The binder, a nanobody, covers a surface made mostly of two helices and the loops around them. One helix offers a greasy stretch broken by a positive charge and ends in a turn with a negative charge; the other is more polar. The target is the NifU N-terminal domain-containing protein from a Parcubacteria group bacterium, and domains of this family commonly serve as scaffolds for building iron-sulfur clusters.

All structures and binding effects here are computed predictions, not laboratory results. Residues are numbered sequentially along each chain, not by an antibody scheme.

Target sequence: MDEEIYKENILDHNRNPHNREVLDEYDLRGGGTNPTCGDELELFVKLGEDGKVTHATFLGSGCAISQAGASMLTDKLKGLPGQGMTLAGLKLLAPGDIYSMLGIHISPGRVNCALLAYRALNDGLKNAKA
Starting nanobody: QVQLVETGGGLVQAGGSLRLSCVASGGTSSIEVIGWFRQAPGKERDFVAGIDLDKGKLYYQDSVKGRFTISRDNAKNTVYLQMNSLKPEDTAVYYCKAAFKITGNYYEDNAVWGRGTLVTVSS

The two are predicted to dock like this:
């Protein structure tokens, strides 16, 4: 994959975030804080009757990578209509999947920014009703 | 250092069946979820089925529901994928993936992949 395409996508998501809003009805809510730079993020996920994500949103502030990461992750969770991830799929996400989603090299000093939305998702998963 | 090994792949005619095994070794008590994924040539790796090992809940992609069954044998640290009524579009390399219980350590991968096993369904 051409890294320049990924860099442009990150910039676009930062300038025009997808899914940046509060969600009134949700099944999962999680938060994350990046202690290095003070970034904060909340993630909201609603599951449909079939157990697939129907809505995924976030609120927060932070650097370009953390905001673009939240925008891209919420899109990934939702997928196309009817193609949202299952709860098992959410739990199977790992940091490597986030780095692949972003598509650029993430230096050690940027890891907390890159994973902020992922940490918020995991916080929500830890607190989810069984 | 959990390791996953898939077996049971092979060549089968449409309408046939195969059973895949995912054998886990190492510190397996930390595993929360095991899932099967598949990757057809030129395509992205897609979720097929998953099992939550703590609660026993099963998950299936719509295209395989009713044809594939995921199950486990805790004594053997093995998760199975029984694939019935196979179609040519099921042809792919099948991988298992294990996700560990969430602890708050985000610097390390919380999941591990197996090496894959090839399934070919001929018409």
């Amino acid at each position: 994959m051409d890294e320049e395409i990924y860099k442009e996508n990150i910039l676009d998501h930062n300038r025009n975030p997808h899914n940046r809003e509060v969600l009134d009805e949700y099944d999962l809510r999680g938060g994350g804080t990046n202690p290095t730079c003070g970034d904060e993020l909340e993630l909201f996920v609603k599951l449909g009757e079939d157990g697939k994500v129907t809505h995924a949103t976030f609120l927060g502030s932070g650097c370009a990578i953390s905001q673009a990461g939240a925008s891209m992750l919420t899109d990934k969770l939702k997928g196309l209509p009817g193609q949202g991830m299952t709860l098992a799929g959410l739990k199977l996400l790992a940091p490597g999947d986030i780095y692949s989603m972003l598509g650029i090299h993430i230096s050690p000093g940027r890891v907390n920014c890159a994973l902020l939305a992922y940490r918020a998702l995991n916080d929500g998963l830890k607190n989810a009703k069984a | 250092q959990v390791q996953l090994v898939e077996t049971g792949g092979g060549l089968v005619q449409a309408g046939g069946s195969l059973r895949l095994s995912c054998v886990a070794s190492g510190g397996t008590s930390s595993i929360e979820v095991i899932g099967w994924f598949r990757q057809a040539p030129g395509k992205e790796r897609d979720f097929v089925a998953g099992i939550d090992l703590d609660k026993g809940k099963l998950y299936y992609q719509d295209s395989v529901k009713g044809r594939f069954t995921i199950s486990r044998d805790n004594a053997k640290n093995t998760v199975y994928l029984q694939m019935n009524s196979l179609k040519p579009e099921d042809t792919a390399v099948y991988y298992c993936k294990a996700a560990f219980k969430i602890t708050g350590n985000y610097y390390e991968d919380n999941a591990v992949w197996g090496r894959g096993t090839l399934v070919t369904v001929s018409s």

On the target, L87, A88 and L92 form the greasy stretch, K91 is the positive charge and D97 the negative one. Y118, R119 and N122 lie on the second helix. In the starting design, binder residues V33, F37 and F47 rest against L92, while E32 and D52 form salt bridges with K91. The third loop, CDR3, reaches across to the second helix. This design is the first current lead.

## Trial 1: positions 59 and 106

The swaps are Y59→N in CDR2 and Y106→W in CDR3. Y59 lies against the target's T86, L87 and A88; Y106 covers its Y118, R119 and N122.

The pair is predicted to impair binding, so the lead stays. N59 gains a hydrogen bond to the backbone of A88 but loses L87, and W106 moves to L115 and R119. Nearby, Y107 gives up its contacts with N112. Asparagine's smaller, polar side chain probably covers the greasy stretch less well.

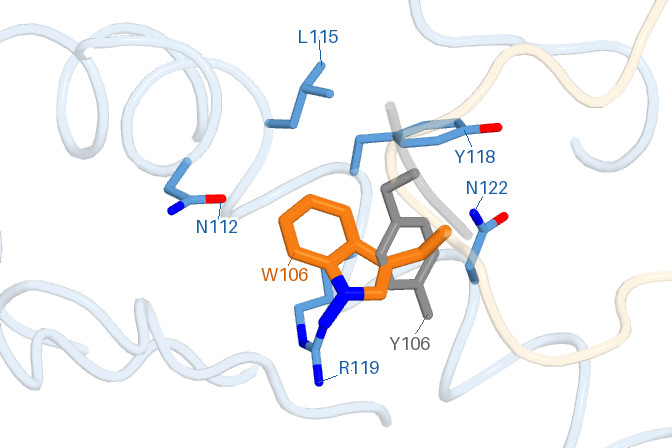
Y106→W beside target residues L115, Y118, R119 and N122, with the old side chain gray, the new one orange and the target blue. These views use one predicted model apiece and draw its polar contacts as dashes; a bond that most other predictions lack is treated as absent in the text.

## Trial 2: positions 97 and 110

Two CDR3 swaps come together: K97→G and N110→F. K97 rests on the target's L92, hydrogen-bonds to that residue's backbone and forms a salt bridge with D97. N110 only grazes A94, P95, Y118 and N122.

This variant is expected to be a much weaker binder, and the lead is unchanged. The model finds no dependable placement for it. Glycine has no side chain to replace lysine's charge or reach, a likely part of the loss.

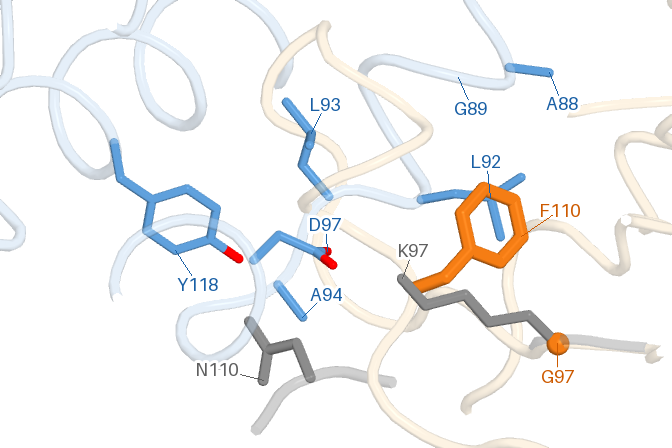
K97→G and N110→F laid onto the earlier design's pose, near target residues L92, A94, D97 and Y118.

## Trial 3: positions 35, 59, 107 and 110

The swaps are G35→D in CDR1, Y59→H in CDR2, and Y107→N and N110→W in CDR3. G35 brushes the target's L92, and Y59 covers T86, L87 and A88. Y107 sits against V111 and N112, with a hydrogen bond to N112, while N110 makes only light contacts.

Binding is predicted to be greatly impaired; the lead holds. No reliable interface emerges to compare. One plausible problem is D35, which would put a charge beside greasy L92, but four swaps share the result.

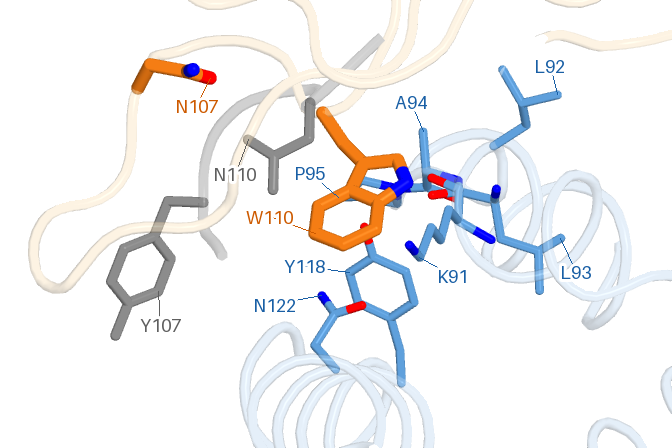
Y107→N and N110→W laid onto the earlier design's pose, near target residues L92, P95, Y118 and N122.

## Trial 4: positions 54, 55, 58 and 106

Three CDR2 swaps, D54→L, K55→L and L58→T, join Y106→R in CDR3. K55 lies against the target's A130, D54 and L58 have no steady contact, and Y106 covers Y118, R119 and N122.

The combination is expected to be a weaker binder, and the current lead remains. L55 still meets A130, but R106 merely grazes Y118. Losing the tyrosine's broad contact may matter most, though the swaps were not separated.

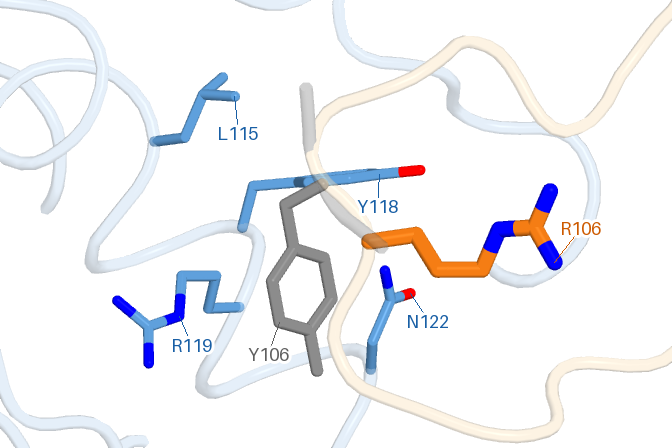
Y106→R beside target residues L115, Y118, R119 and N122.

## Trial 5: positions 102 and 109

Both swaps are in CDR3: I102→N and D109→Y. I102 nestles against the target's N122, L125 and K126; D109 skims P95 and G96.

The pair is predicted to impair binding severely, leaving the lead in place. The modelled complex is too uncertain to yield new contacts. Asparagine is polar where isoleucine offered a greasy surface to L125, which may contribute.

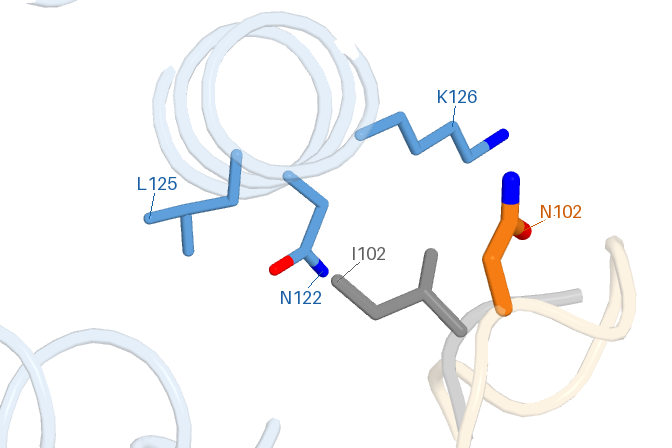
I102→N beside target residues N122, L125 and K126.

## Trial 6: positions 59, 97, 102 and 107

The swaps are Y59→Q in CDR2 with K97→D, I102→V and Y107→H in CDR3. All four old residues make contact: Y59 with the target's T86 to A88, K97 with L92 and D97, I102 with N122, L125 and K126, and Y107 with V111 and N112.

A much weaker binder is expected, and the lead does not move. Again the model cannot settle the complex. K97→D reverses a charge, so the binder's new aspartate would face the target's D97 as like to like, a probable penalty.

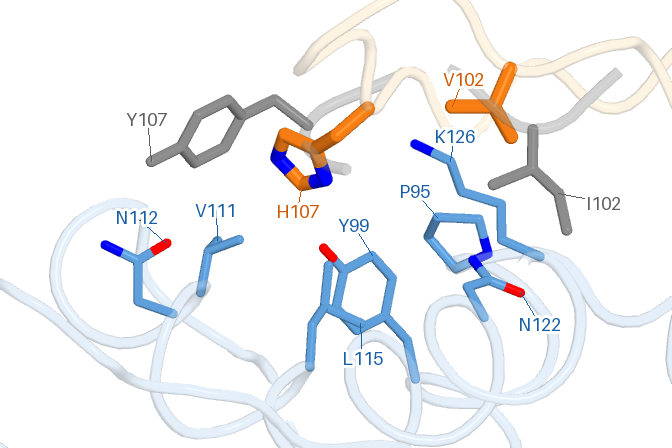
I102→V and Y107→H laid onto the earlier design's pose, near target residues V111, N112, N122 and K126.

## Trial 7: positions 100 and 104

F100→W and G104→A are both in CDR3. Neither old residue has a steady contact with the target.

Together they are predicted to improve binding, and this variant becomes the current lead. W100 and A104 have no steady contact either, so the contacts do not explain the gain, and it cannot be assigned to one swap.

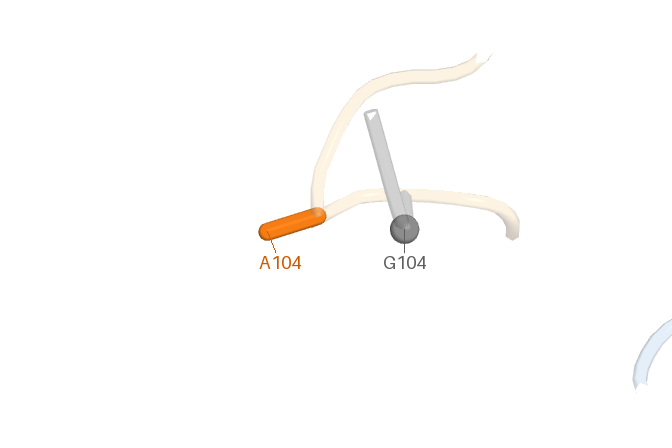
G104→A, with no target residue close enough to be drawn.

## Trial 8: positions 59 and 106

The new lead is tested with Y59→Q in CDR2 and Y106→W in CDR3. Y59 covers the target's T86, L87 and A88, while Y106 now rests on R119 and hydrogen-bonds to it.

The double swap is expected to be a far weaker binder; the lead stands. Q59 makes several hydrogen bonds, to T86 and to the backbone of L87 and A88, but loses its contact with the A88 side chain. W106 meets L115 and R119, and Y107 loses V111 and N112. Extra hydrogen bonds evidently do not make up for the rest, perhaps because glutamine lacks an aromatic ring.

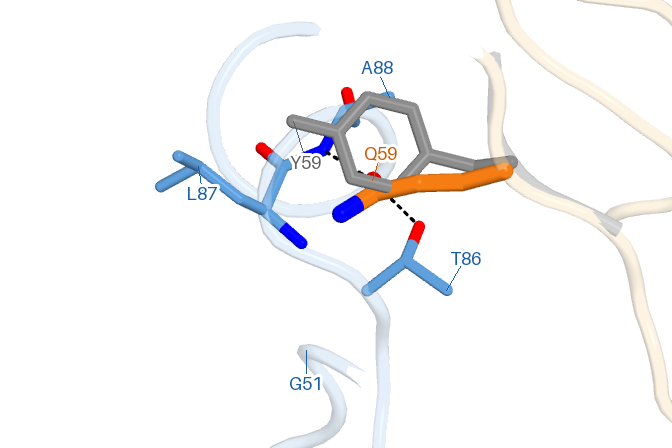
Y59→Q beside target residues G51, T86, L87 and A88.

## Trial 9: positions 52, 97, 102 and 109

The swaps are D52→A in CDR2 and K97→R, I102→V and D109→R in CDR3. D52 forms a salt bridge with the target's K91, K97 holds L92 and D97, I102 touches N122, and D109 hydrogen-bonds to the backbone of G96.

Binding is predicted to suffer badly, and the lead is kept. No trustworthy contacts can be read from the model. Alanine has no charge to pair with K91, one likely cost among four untested separately.

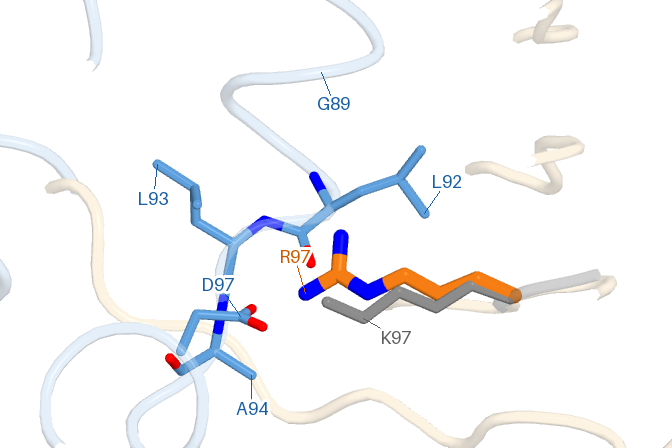
K97→R laid onto the earlier design's pose, near target residues L92, L93, A94 and D97.

## Trial 10: positions 105, 106, 107 and 111

Four CDR3 swaps arrive at once: N105→D, Y106→R, Y107→N and A111→M. N105 has no steady contact; Y106 holds the target's R119; Y107 sits against V111 and N112; A111 skims L92 and A94.

This combination is predicted to improve binding and takes over as the current lead. The whole pose shifts. R106 hydrogen-bonds to N122 and the backbone of K91, M111 covers L93 and A94, and the binder's E108 now engages P95 and the backbone of G96. In exchange, K97 loses its salt bridge with D97. Arginine's length and hydrogen-bonding capacity may help, but the four swaps share the credit.

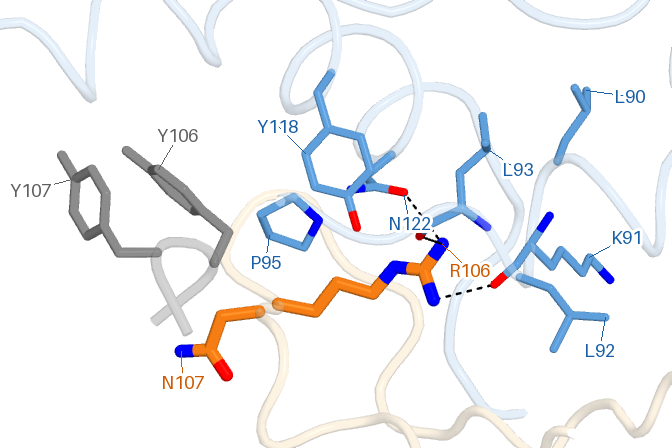
Y106→R and Y107→N beside target residues K91, L93, P95, Y118 and N122.

## Trial 11: positions 32, 50, 104 and 105

The swaps are E32→I in CDR1, G50→F in CDR2, and A104→Y and D105→E in CDR3. In this lead E32 has no steady contact, G50 brushes the target's A88, A104 lies against D123 with its backbone hydrogen-bonded to R119, and D105 grazes R119.

The variant is expected to bind much more weakly, so the lead survives. Its docking cannot be modelled with confidence. Phenylalanine is far bulkier than glycine, and crowding near A88 is a possible cause.

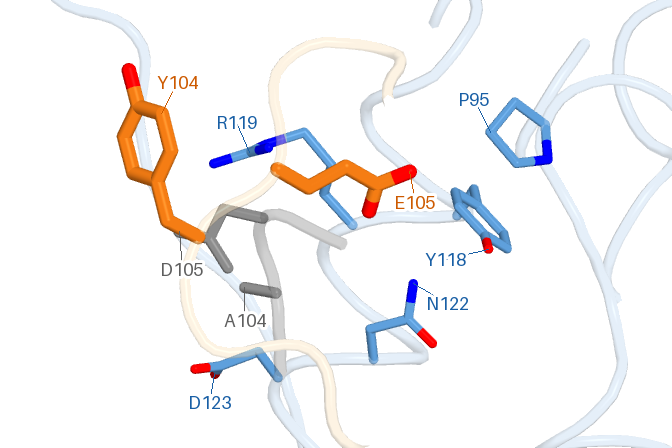
A104→Y and D105→E laid onto the earlier design's pose, near target residues Y118, R119, N122 and D123.

## Trial 12: positions 106 and 108

R106→H and E108→W are both in CDR3. R106 holds the target's K91 and N122, and E108 rests on P95 while hydrogen-bonding to the backbone of G96.

The pair is predicted to impair binding strongly; the lead is retained. The interface is lost from confident view. Tryptophan lacks glutamate's acidic group, which probably weakens the hold on G96.

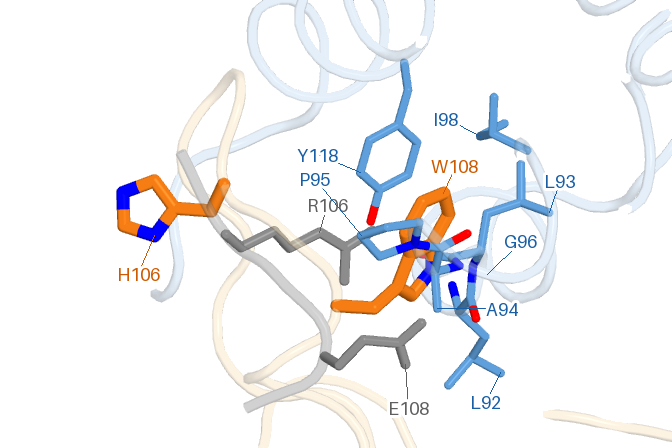
R106→H and E108→W laid onto the earlier design's pose, near target residues L93, P95, G96 and Y118.

## Trial 13: positions 50, 59, 106 and 108

The swaps are G50→K and Y59→S in CDR2, and R106→F and E108→V in CDR3. G50 brushes the target's A88, Y59 covers G51 and T86 to A88, R106 holds K91 and N122, and E108 holds P95 and G96.

A much weaker binder is expected, with no change of lead. The model gives no dependable new contacts. Neither F106 nor V108 has a side chain that can hydrogen-bond, a likely part of the loss.

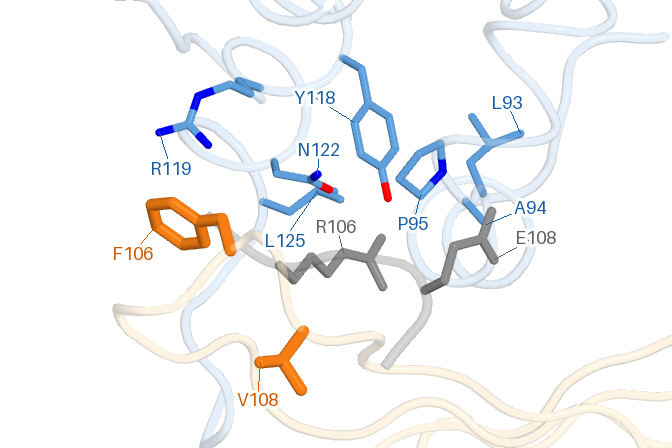
R106→F and E108→V laid onto the earlier design's pose, near target residues L93, P95, Y118 and N122.

## Trial 14: position 59

A single swap, Y59→L, tests CDR2 alone. Y59 covers the target's G51, T86, L87 and A88.

Binding is predicted to be greatly impaired, and the lead remains. No confident contacts replace the old ones. With nothing else changed, the loss belongs to this position. Leucine is greasy but has neither an aromatic ring nor a hydroxyl, so greasiness alone seems insufficient.

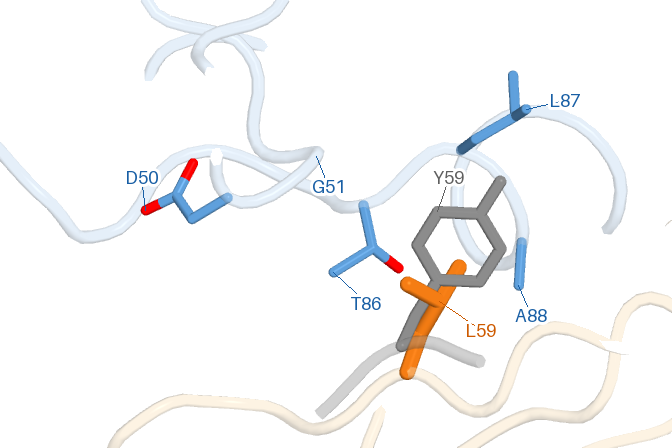
Y59→L beside target residues G51, T86, L87 and A88.

## Trial 15: position 34

The one swap is I34→T in CDR1. I34 makes only slight contact with the target's L92.

The variant is expected to be a stronger binder and becomes the current lead. T34 touches L92 just as lightly, so the contacts leave the gain unexplained, though the swap alone earns it.

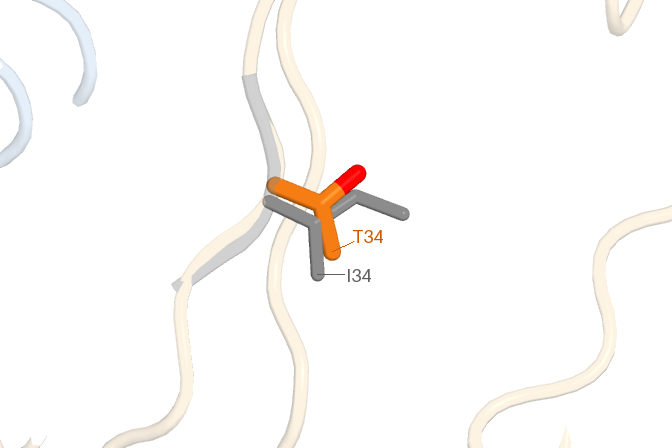
I34→T, with no target residue close enough to be drawn.

## Trial 16: positions 108 and 111

E108→R and M111→L are both in CDR3. E108 holds the target's P95 and the backbone of G96; M111 covers L93 and A94.

Together they are predicted to impair binding heavily, and the lead holds. The new arrangement stays unresolved. Arginine reverses glutamate's charge, which may upset this corner, but M111→L cannot be cleared of blame.

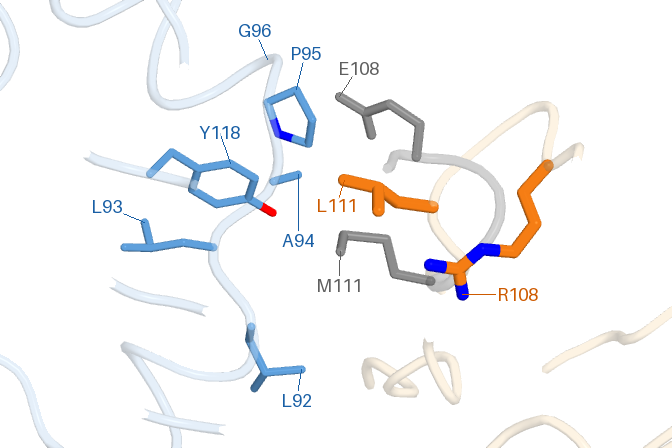
E108→R and M111→L laid onto the earlier design's pose, near target residues L93, A94, P95 and G96.

## Trial 17: position 103

T103→V is a lone CDR3 swap. T103 lightly touches the target's N122 and K126.

It is expected to be a weaker binder, so the lead is unchanged. V103 keeps the light touch on K126 but loses N122. Valine has no hydroxyl, and may suit these polar neighbors less well.

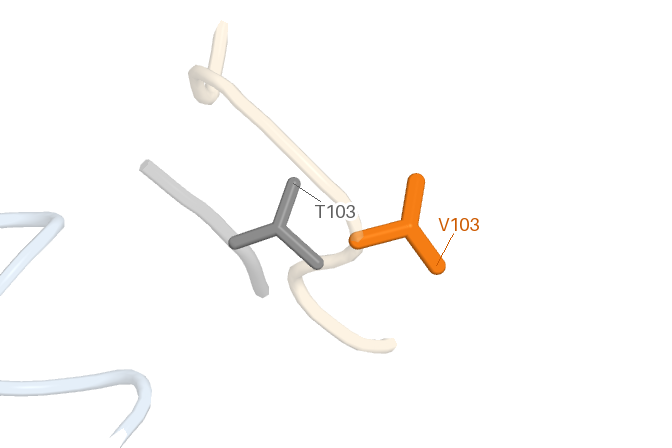
T103→V, with the old binder laid onto the new pose and no target residue close enough to be drawn.

## Trial 18: positions 97, 98, 102 and 104

Four CDR3 swaps come together: K97→R, A98→I, I102→L and A104→G. K97 holds the target's L92, A98 brushes it, I102 sits against K91 and L125, and A104 lies against D123.

Binding is predicted to be greatly impaired, and the lead stays put. The model offers no reliable contacts. Isoleucine is bulkier than alanine and may crowd L92, though any of the four could matter.

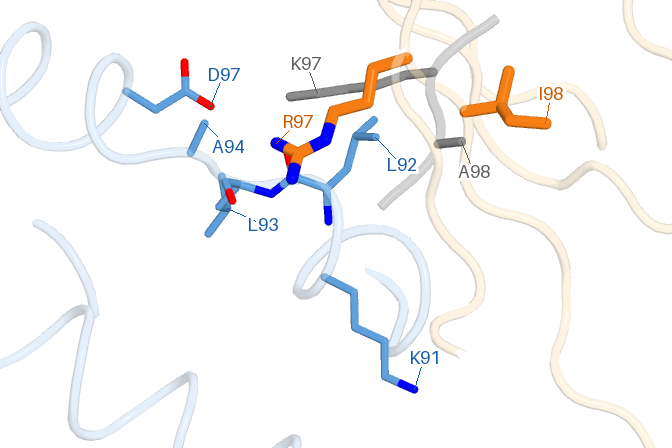
K97→R and A98→I beside target residues K91, L92, L93 and D97.

## The final design

The overall best is the variant from trial 15. It carries I34→T, F100→W, G104→A, N105→D, Y106→R, Y107→N and A111→M, and is expected to be a far stronger binder than the starting design, with a confidently modelled interface.

Final nanobody: QVQLVETGGGLVQAGGSLRLSCVASGGTSSIEVTGWFRQAPGKERDFVAGIDLDKGKLYYQDSVKGRFTISRDNAKNTVYLQMNSLKPEDTAVYYCKAAWKITADRNEDNMVWGRGTLVTVSS

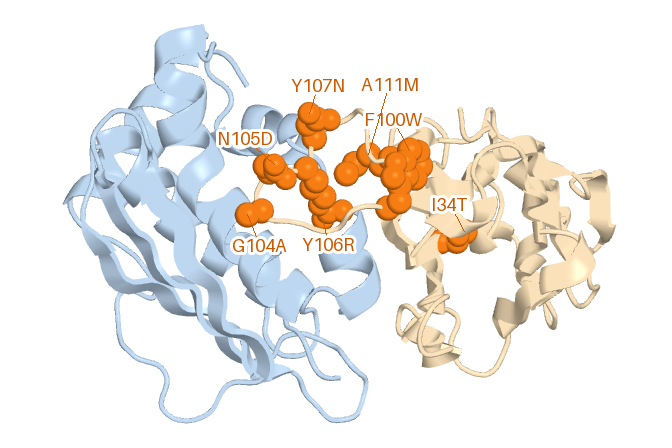
The whole final complex, with the target pale blue, the binder pale orange and the side chains that differ from the start shown as orange spheres.

## What this target wants from a binder

The predictions favor a tyrosine at binder position 59, over the target's T86, L87 and A88. Leucine alone costs a great deal there, and asparagine, histidine, glutamine and serine all appear in losing combinations.

Around the target's L92, they favor the greasy V33, F37 and F47, which no trial changed, and a lysine at 97. Glycine, aspartate and arginine at 97 all lose, though always in company. D52 is best kept as the acidic partner for the target's K91; its only replacement, alanine, was also tested in company.

In CDR3, the favored pattern is arginine at 106, glutamate at 108 and methionine at 111, together reaching from K91 to G96 and across to N122. Context matters: R106 loses in trial 4 and wins in trial 10 among different partners. Isoleucine at 102 and threonine at 103 also look worth keeping, the second on the evidence of a single swap.

What to avoid, with less certainty because the swaps were combined, is bulk at position 50 and loss of the acid at 108. Finally, the gains at 34, and at 100 with 104, are a reminder that a residue with little or no target contact can still shift the prediction.